The target is a DUF3558 domain-containing protein from Amycolatopsis.

Target sequence: MRGRACTALLAGLLLLASCARVEPGAAVFPPGAQPVTKGPFEDPCVLLSEEQLAELGLAAGEFTEANPKQRVPQGCDFRSADPDLNDNTLTLVISDEMSIAEYRGIDTPPDEEFELAGRTWGRYVGVFGEEACHLMLPLGESSFVALLSLNLTDKAKACDLPKVAAPMVGENLP

Starting binder sequence: MIKLSKEIRKELKELLKFFKEDKKNEIAIEILEKILNEDEEVSPEFNFFAIRLYKKLKRIAEESKK

Predicted starting complex, target first:
């Protein structure tokens, strides 16, 4: 409680300011709130708040830098908050430098579409097969966000976690 | 596009061998075989996925040895 309480209070205030930033699309920071200086294209881990991570059963995210040699965008890896459920993982990818087609290396429509909280996410099954779920959302002509997960127990459930996370990520997009 | 490195492919093959010894990892086997069957230049998405799959399965394999 001591170390957690002090850290949680400070982190909680910053996270609350981040949550407030998500509400209105364009406009006005609440009085007394500090704006987050890093946007999701600099730190995609901000796309899921601490409260949202708890609802998903995920621990705090681990930032992964872009790899320009492989043209791989930056991302955030979320592990399970419960070490006994180590298959419960989610990876978030975001880019403002490439389209979904460039990321995939092919320009085909998604295999499925999901309307989630006012946004249309596409699932792309490619060479990974149905064992993986890649949900992708275009953000602009050369910009996208994607969610990746696997279910090593039941491939029919591969999209369960990404589909719950997608509307949460959508709330936090600029 | 970039091919997977020989080192990553070698490590994925070792993971495939490990998971084949454990019947309850059929899905891991299927995914690993699909990745290893790809021998052409691959997309950024494919490279990202292969690296993340490797990290996830390596962690799971190491935790199962405890």
């Amino acid at each position: 409680m001591r170390g957690r309480a002090c850290t949680a209070l400070l982190a909680g205030l910053l996270l609350l300011a981040s949550c407030a930033r998500v509400e209105p699309g364009a406009a006005v920071f609440p009085p007394g709130a500090q704006p987050v200086t890093k946007g999701p294209f600099e730190d995609p881990c901000v796309l899921l708040s601490e409260e949202q991570l708890a609802e998903l059963g995920l621990a705090a995210g681990e930032f992964t830098e872009a790899n320009p040699k492989q043209r791989v965008p930056q991302g955030c890896d979320f592990r399970s908050a419960d070490p006994d459920l180590n298959d419960n993982t989610l990876t978030l990818v975001i880019s403002d430098e490439m389209s979904i087609a460039e990321y995939r290396g092919i320009d085909t429509p998604p295999d499925e579409e999901f309307e989630l909280a006012g946004r249309t996410w596409g699932r792309y099954v490619g060479v990974f097969g149905e064992e993986a779920c890649h949900l992708m959302l275009p953000l602009g002509e050369s910009s996208f966000v994607a969610l990746l997960s696997l279910n090593l127990t039941d491939k029919a459930k591969a999209c369960d976690l990404p589909k719950v996370a997608a509307p949460m990520v959508g709330e936090n997009l600029p | 596009m970039i091919k997977l490195s020989k080192e990553i492919r070698k490590e994925l093959k070792e993971l495939l061998k490990f998971f084949k010894e454990d019947k309850k990892n059929e899905i891991a086997i299927e995914i690993l075989e699909k990745i290893l069957n790809e021998d052409e230049e691959v997309s950024p998405e494919f490279n990202f996925f292969a690296i993340r799959l490797y990290k996830k399965l390596k962690r799971i394999a190491e935790e199962s040895k405890k």

All structures and binding effects described here are computed, and however plausible, none has been measured.

Trial 1 introduces E38Q+F46M+N47G into the binder and is predicted to impair binding. M46 lies against target V127 and F128, as F46 did, while G47 gives up a marginal contact with target Q70 and V72, and Q38 only grazes target V127. The salt bridge from binder E45 to target R104 also disappears. Glycine may destabilize the binder's third helix, but the three effects cannot be separated, and the starting design remains the incumbent.

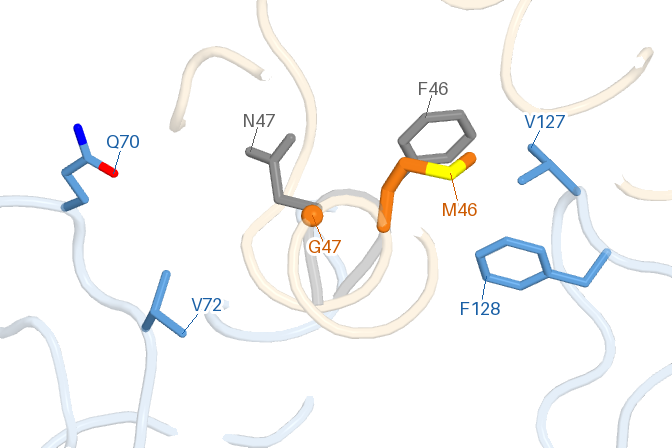
F46M and N47G near target Q70, V72, V127 and F128, with old side chains in gray, new ones in orange and target residues in blue. Here and below, any dashes link polar atoms that lie close in one sampled model; the text follows the consensus of the predictions, so the two can differ.

Trial 2, E45M, leaves predicted binding about the same and is not kept. In the third helix, E45 forms a salt bridge with target R104 and a hydrogen bond to target H134. Methionine loses both but adds nonpolar contact with target F128 and M136, and the backbone hydrogen bond to target Y103 survives. The polar losses and nonpolar gains appear to cancel.

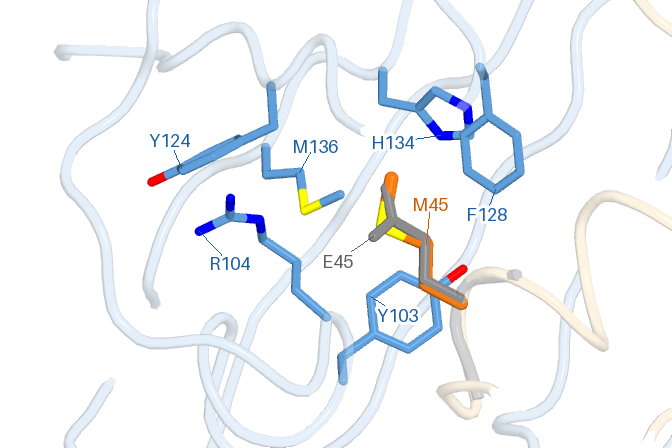
E45M with target Y103, R104, F128, H134 and M136.

In trial 3, I60L ranks worse and is dropped. I60, late in the third helix, rests against target N86, whereas leucine only brushes N86 and L152. Binder L53 also loses contact with target L150, and binder K56 its hydrogen bond to the backbone of target D87. The change in branching may shift how this end of the helix sits.

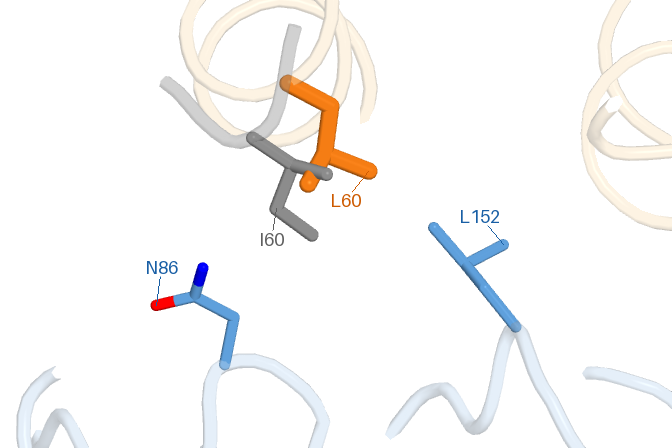
I60L beside target N86 and L152.

Trial 4 tests P44Y, which makes predicted binding far weaker and is discarded. P44 begins the third helix and fits against target R71 and Y103. With tyrosine, the model cannot place the binder reliably, so no new contacts can be described. Proline suits the first turn of a helix, and a large ring may not fit in its place.

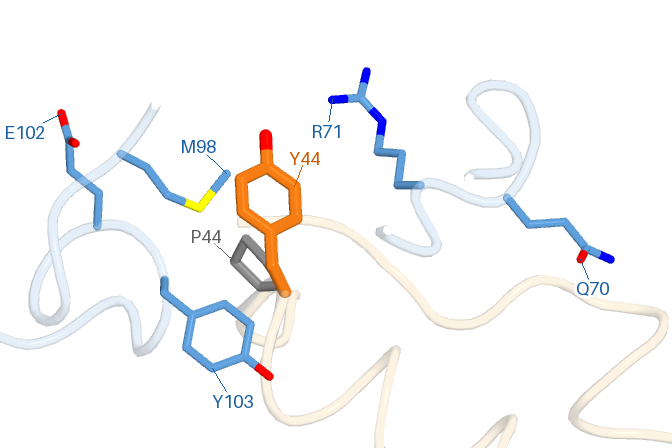
P44Y near target Q70, R71, M98 and Y103.

Trial 5, F48T, is favored by the calculation and becomes the incumbent. From the third helix, F48 reaches target V72 and the strand residues T91, V93 and L148. Threonine touches only V72 and Y103, while binder K56 gains contact with target T89. Losing hydrophobic contact would usually be costly, so the ring may have been too bulky for the helix to settle well.

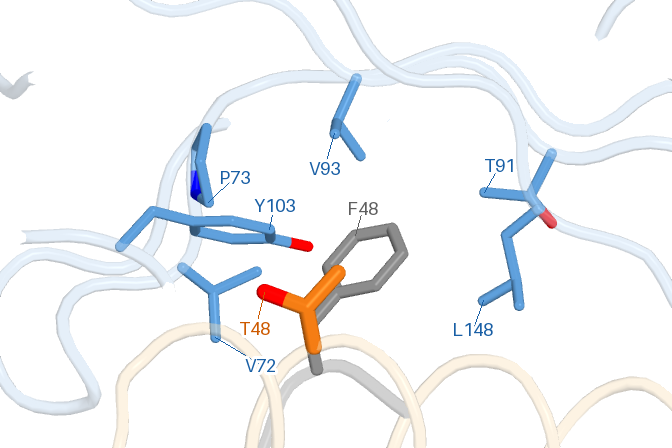
F48T among target V72, T91, V93, Y103 and L148.

With R59W, trial 6 ranks about level with the incumbent and is not retained. R59, in the third helix, lies close to the likewise positive target R79. Tryptophan removes that pairing and spreads across target D77, F78, R79 and T89, but binder E63 loses its hydrogen bond to target N86 and binder L57 its contact with target L152. The broader contact brings no net predicted gain.

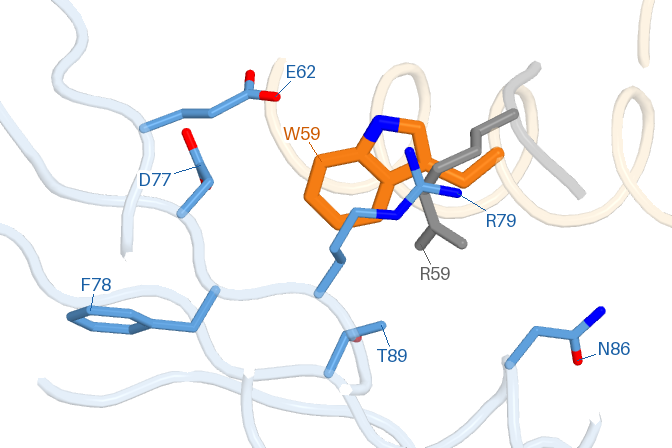
R59W with target D77, F78, R79 and T89.

Trial 7 combines K3A+I35P+K55N and is less likely to bind, by the model. A3 loses a faint contact with target Q70, and N55 cannot maintain the salt bridge from K55 to target D77. P35 still touches target F128, but neighboring binder K34 loses its hydrogen bond to that residue's backbone. Either the missing charge or distortion of the second helix by proline could be responsible, and the incumbent stands.

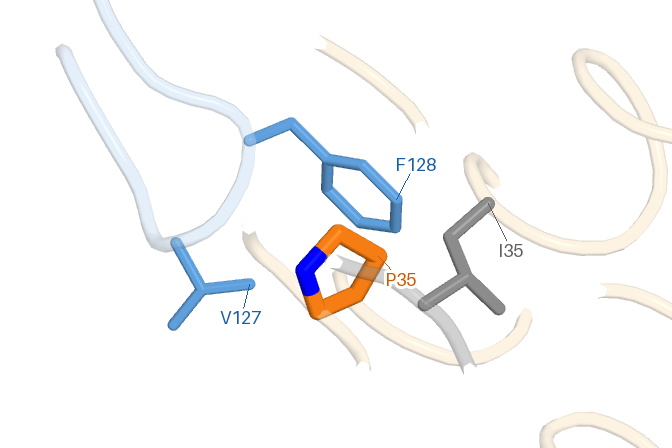
I35P next to target V127 and F128.

In trial 8, P44W is predicted to impair binding severely and is rejected. Tryptophan contacts target Y103 and R104 but no longer R71, and farther along the helix binder K56 loses its salt bridge with target D87. Together with P44Y, this suggests that a large aromatic residue here disturbs the placement of the whole helix.

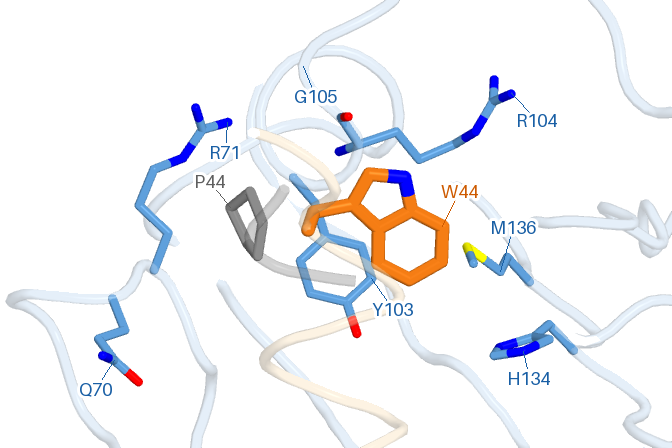
P44W with target R71, Y103, R104 and G105.

Trial 9, S5N+E63A, has no clear effect on predicted binding and is not carried forward. N5, near the binder's N-terminus, makes a glancing contact with target Q70 that serine lacked. A63, at the far end of the third helix, gives up the hydrogen bond to target N86. Unless the substitutions offset each other, that peripheral bond contributes little.

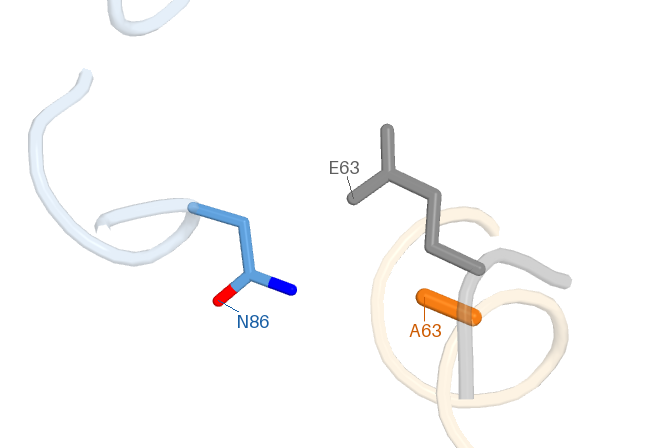
E63A beside target N86.

The calculation is indifferent to R59F in trial 10, so the incumbent stays. Phenylalanine keeps the contact with target R79 without the like charge. Nearby, binder K55 gains a hydrogen bond to target T64, while binder K56 loses one to the backbone of target L150. As with tryptophan, relieving the apparent repulsion does not help overall.

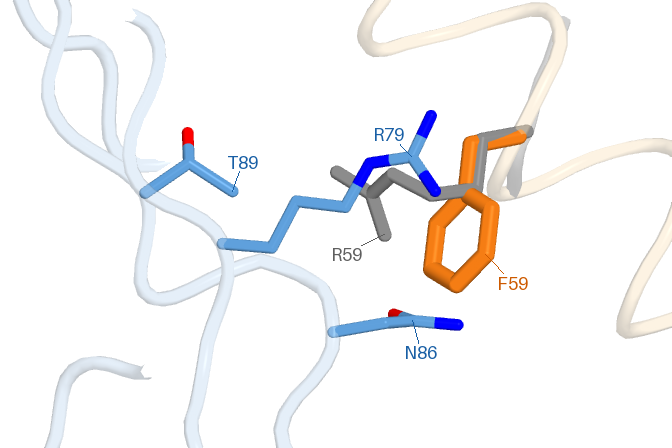
R59F with target R79, N86 and T89.

Trial 11 applies T48F+K56R+E63K, and predicted binding is weaker. F48 returns to target V72, T91 and V93. R56 keeps lysine's hydrogen bonds to target T89 and the backbones of D87 and L150, but lacks the salt bridge with D87, and K63 loses the hydrogen bond to target N86. Reversing the favorable F48T probably contributes, though the other substitutions may also matter. None is kept.

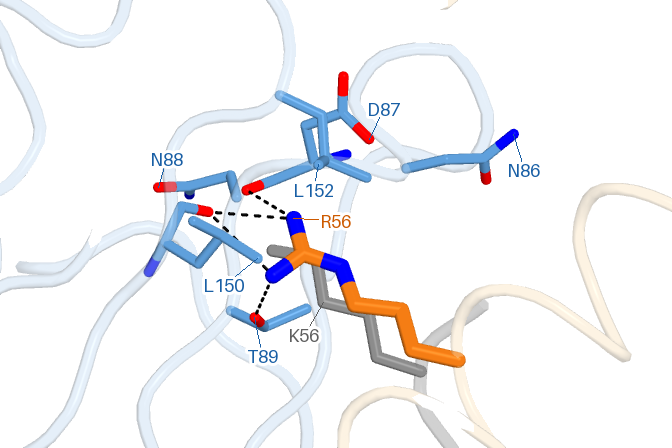
K56R among target D87, T89, L150 and L152.

Trial 12, R59A, ranks about the same and is set aside. Alanine scarcely reaches target R79, and binder E63 again loses its hydrogen bond to target N86. Since arginine, two aromatic residues and alanine all fare alike, the side chain at binder position 59 seems to matter little.

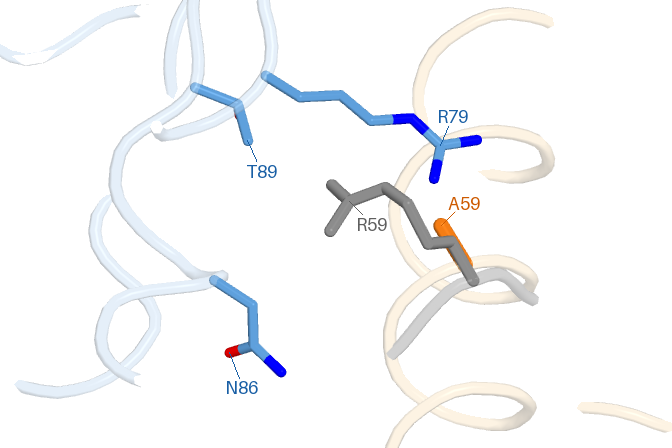
R59A near target R79, N86 and T89.

In trial 13, T48N leaves predicted binding essentially unchanged, and threonine is retained. Asparagine still touches target V72 and replaces threonine's packing against target Y103 with a hydrogen bond. The tie suggests that modest size, perhaps with polarity, matters more here than any particular bond.

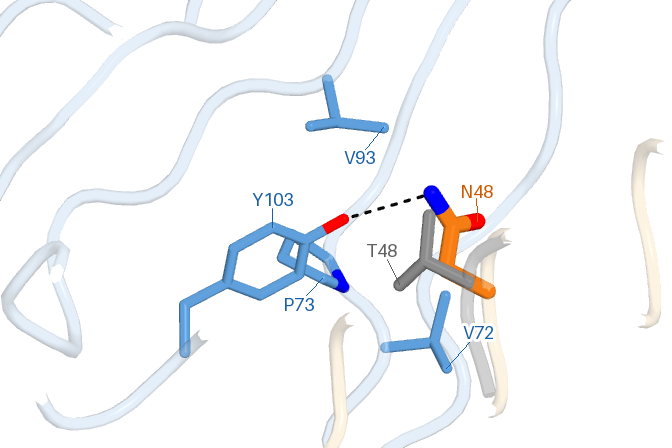
T48N with target V72, P73, V93 and Y103.

Trial 14 introduces I2V+E30S+E45M, is predicted to improve binding and supplies the new incumbent. V2 keeps isoleucine's contact with target Q70. In the second helix, E30 sat near the negative charge of target E131, and serine replaces that repulsion with a hydrogen bond. M45 again trades its polar side-chain bonds for contact with target F128. E45M alone was neutral in the starting design, which makes E30S a plausible source of the gain, although no trial isolates it.

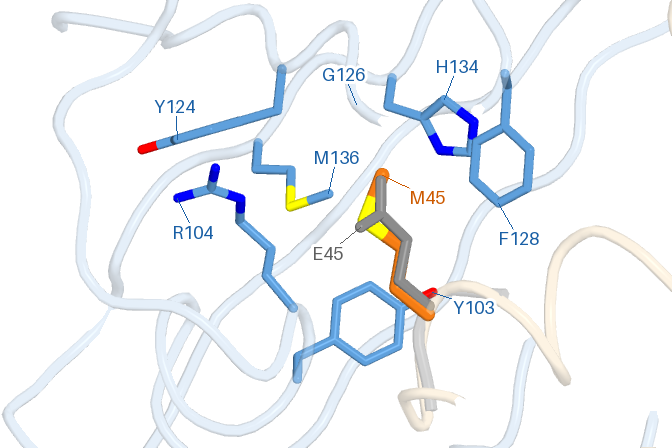
E45M with target Y103, R104, F128, H134 and M136.

I31Y, in trial 15, is disfavored by the calculation and is not adopted. I31, in the second helix, lies against target E131. Tyrosine adds a hydrogen bond to the E131 backbone and reaches target L150 and L152, while binder I27 loses contact with E131. The ring may crowd its neighbors, but the contacts alone do not explain the result.

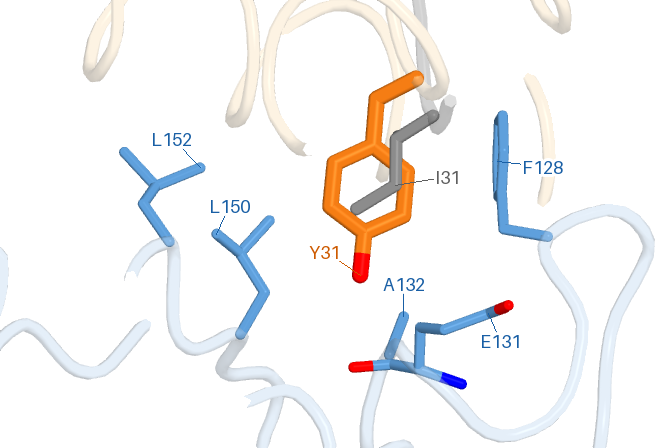
I31Y with target E131, L150 and L152.

Trial 16, F46I+T48I+E63R, ranks worse and leaves the incumbent in place. I46 retains the contacts with target V127 and F128, and R63 the hydrogen bond to target N86. I48 extends beyond threonine's contacts to target P73 and V93. Elsewhere, binder P44 loses target M98 and binder K56 its salt bridge with target D87. Added nonpolar bulk at position 48 may again be unhelpful, but losing the ring at 46 or reversing the charge at 63 could also be the cause.

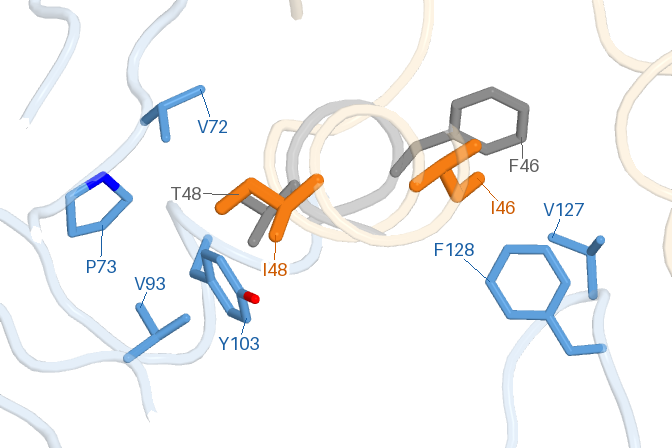
T48I and F46I near target V72, P73, V93, Y103, V127 and F128.

Trial 17 pairs I31L+N47Q, and predicted binding is stronger, so both enter the incumbent. L31 keeps the contact with target E131 and adds one with target F128, offering the ring a nonpolar partner without tyrosine's bulk. Q47, longer than asparagine, adds a hydrogen bond to target Q70 while still lying against it. Either substitution, or both, may account for the gain.

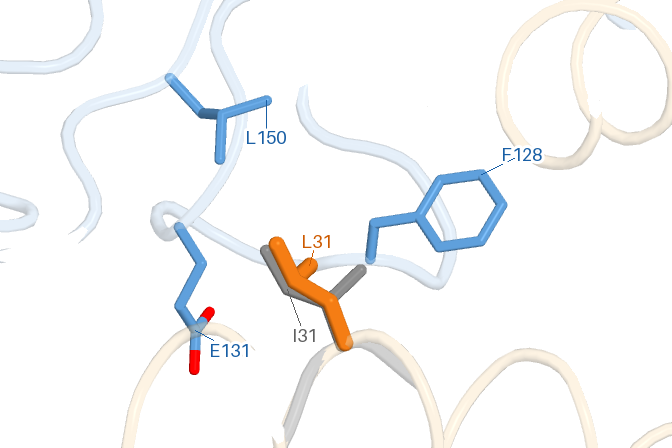
I31L with target F128, E131 and L150.

In trial 18, S30H+Q47V+F49W is predicted to impair binding and is not kept. H30 preserves the hydrogen bond to target E131. V47 touches target Q70 and V72 but cannot form glutamine's hydrogen bond. W49 covers the same target residues as F49 (F128, A132, H134, L148 and L150) and also S149. The lost bond or an overfilled hydrophobic site could explain the decline.

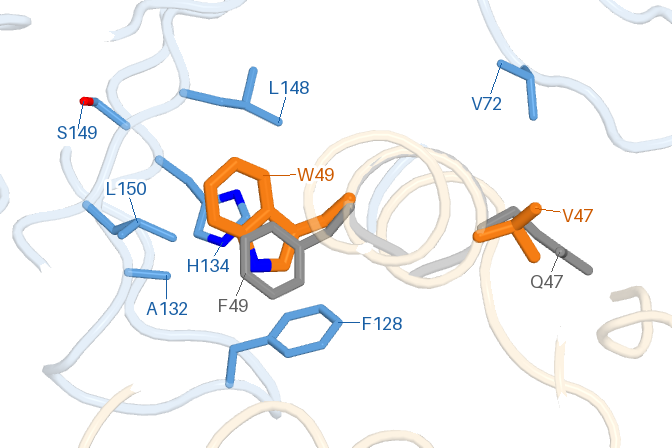
F49W and Q47V among target V72, F128, A132, H134, L148 and L150.

Trial 19, E38Q, makes no appreciable difference to the ranking and is not adopted. Neither residue at this binder loop position makes lasting contact with the target. This suggests that the decline in trial 1 came from F46M, N47G or both.

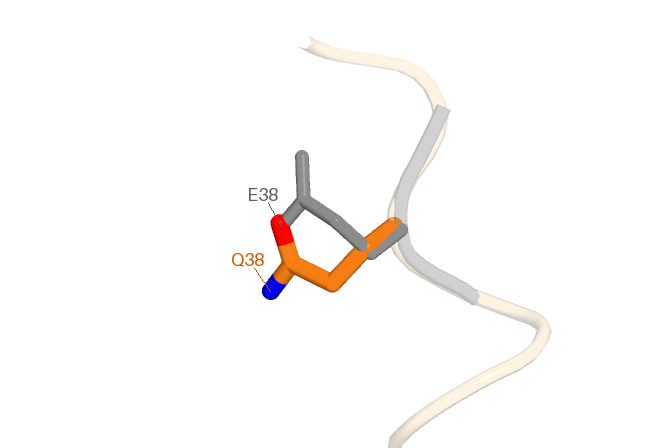
E38Q, with no target residue close enough to be drawn.

The best design is that of trial 17, carrying I2V+E30S+I31L+E45M+N47Q+F48T. It ranks far better than the start, and its interface is predicted with confidence.

Final binder sequence: MVKLSKEIRKELKELLKFFKEDKKNEIAISLLEKILNEDEEVSPMFQTFAIRLYKKLKRIAEESKK

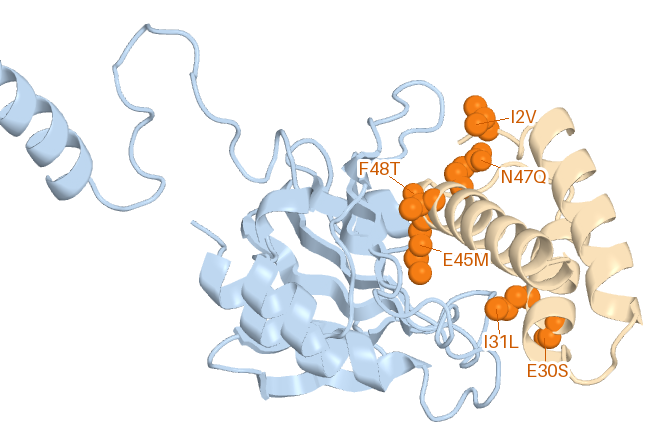
The final complex, with the target in pale blue, the binder in pale orange and side chains that differ from the start as orange spheres.

The predictions favor a binder whose third helix carries most of the interface. Proline suits binder position 44, against target R71, M98 and Y103, and either methionine or glutamate can follow at 45, where the backbone bonds to target Y103. Binder F46 and F49 cover the nonpolar surface around target V127, F128, L148 and L150, while position 48 does best with a small polar residue such as threonine or asparagine. Positive binder residues R52 and K56 pair with target D77 and D87. From the second helix, binder I27 meets the target loop at L152 and K34 pairs with target E131. Serine at 30, leucine at 31 and glutamine at 47 are also favored, though only as parts of combined substitutions.

The calculation most strongly disfavors large aromatic residues at binder position 44, and also disfavors phenylalanine at 48, tyrosine at 31 and leucine in place of I60. Glycine or proline inside the helices and loss of the salt bridges to target D77 or D87 appear in weaker-ranking designs, without being isolated as causes. Positions 38 and 59 tolerate the changes tried, and added contact alone is a poor guide to stronger predicted binding.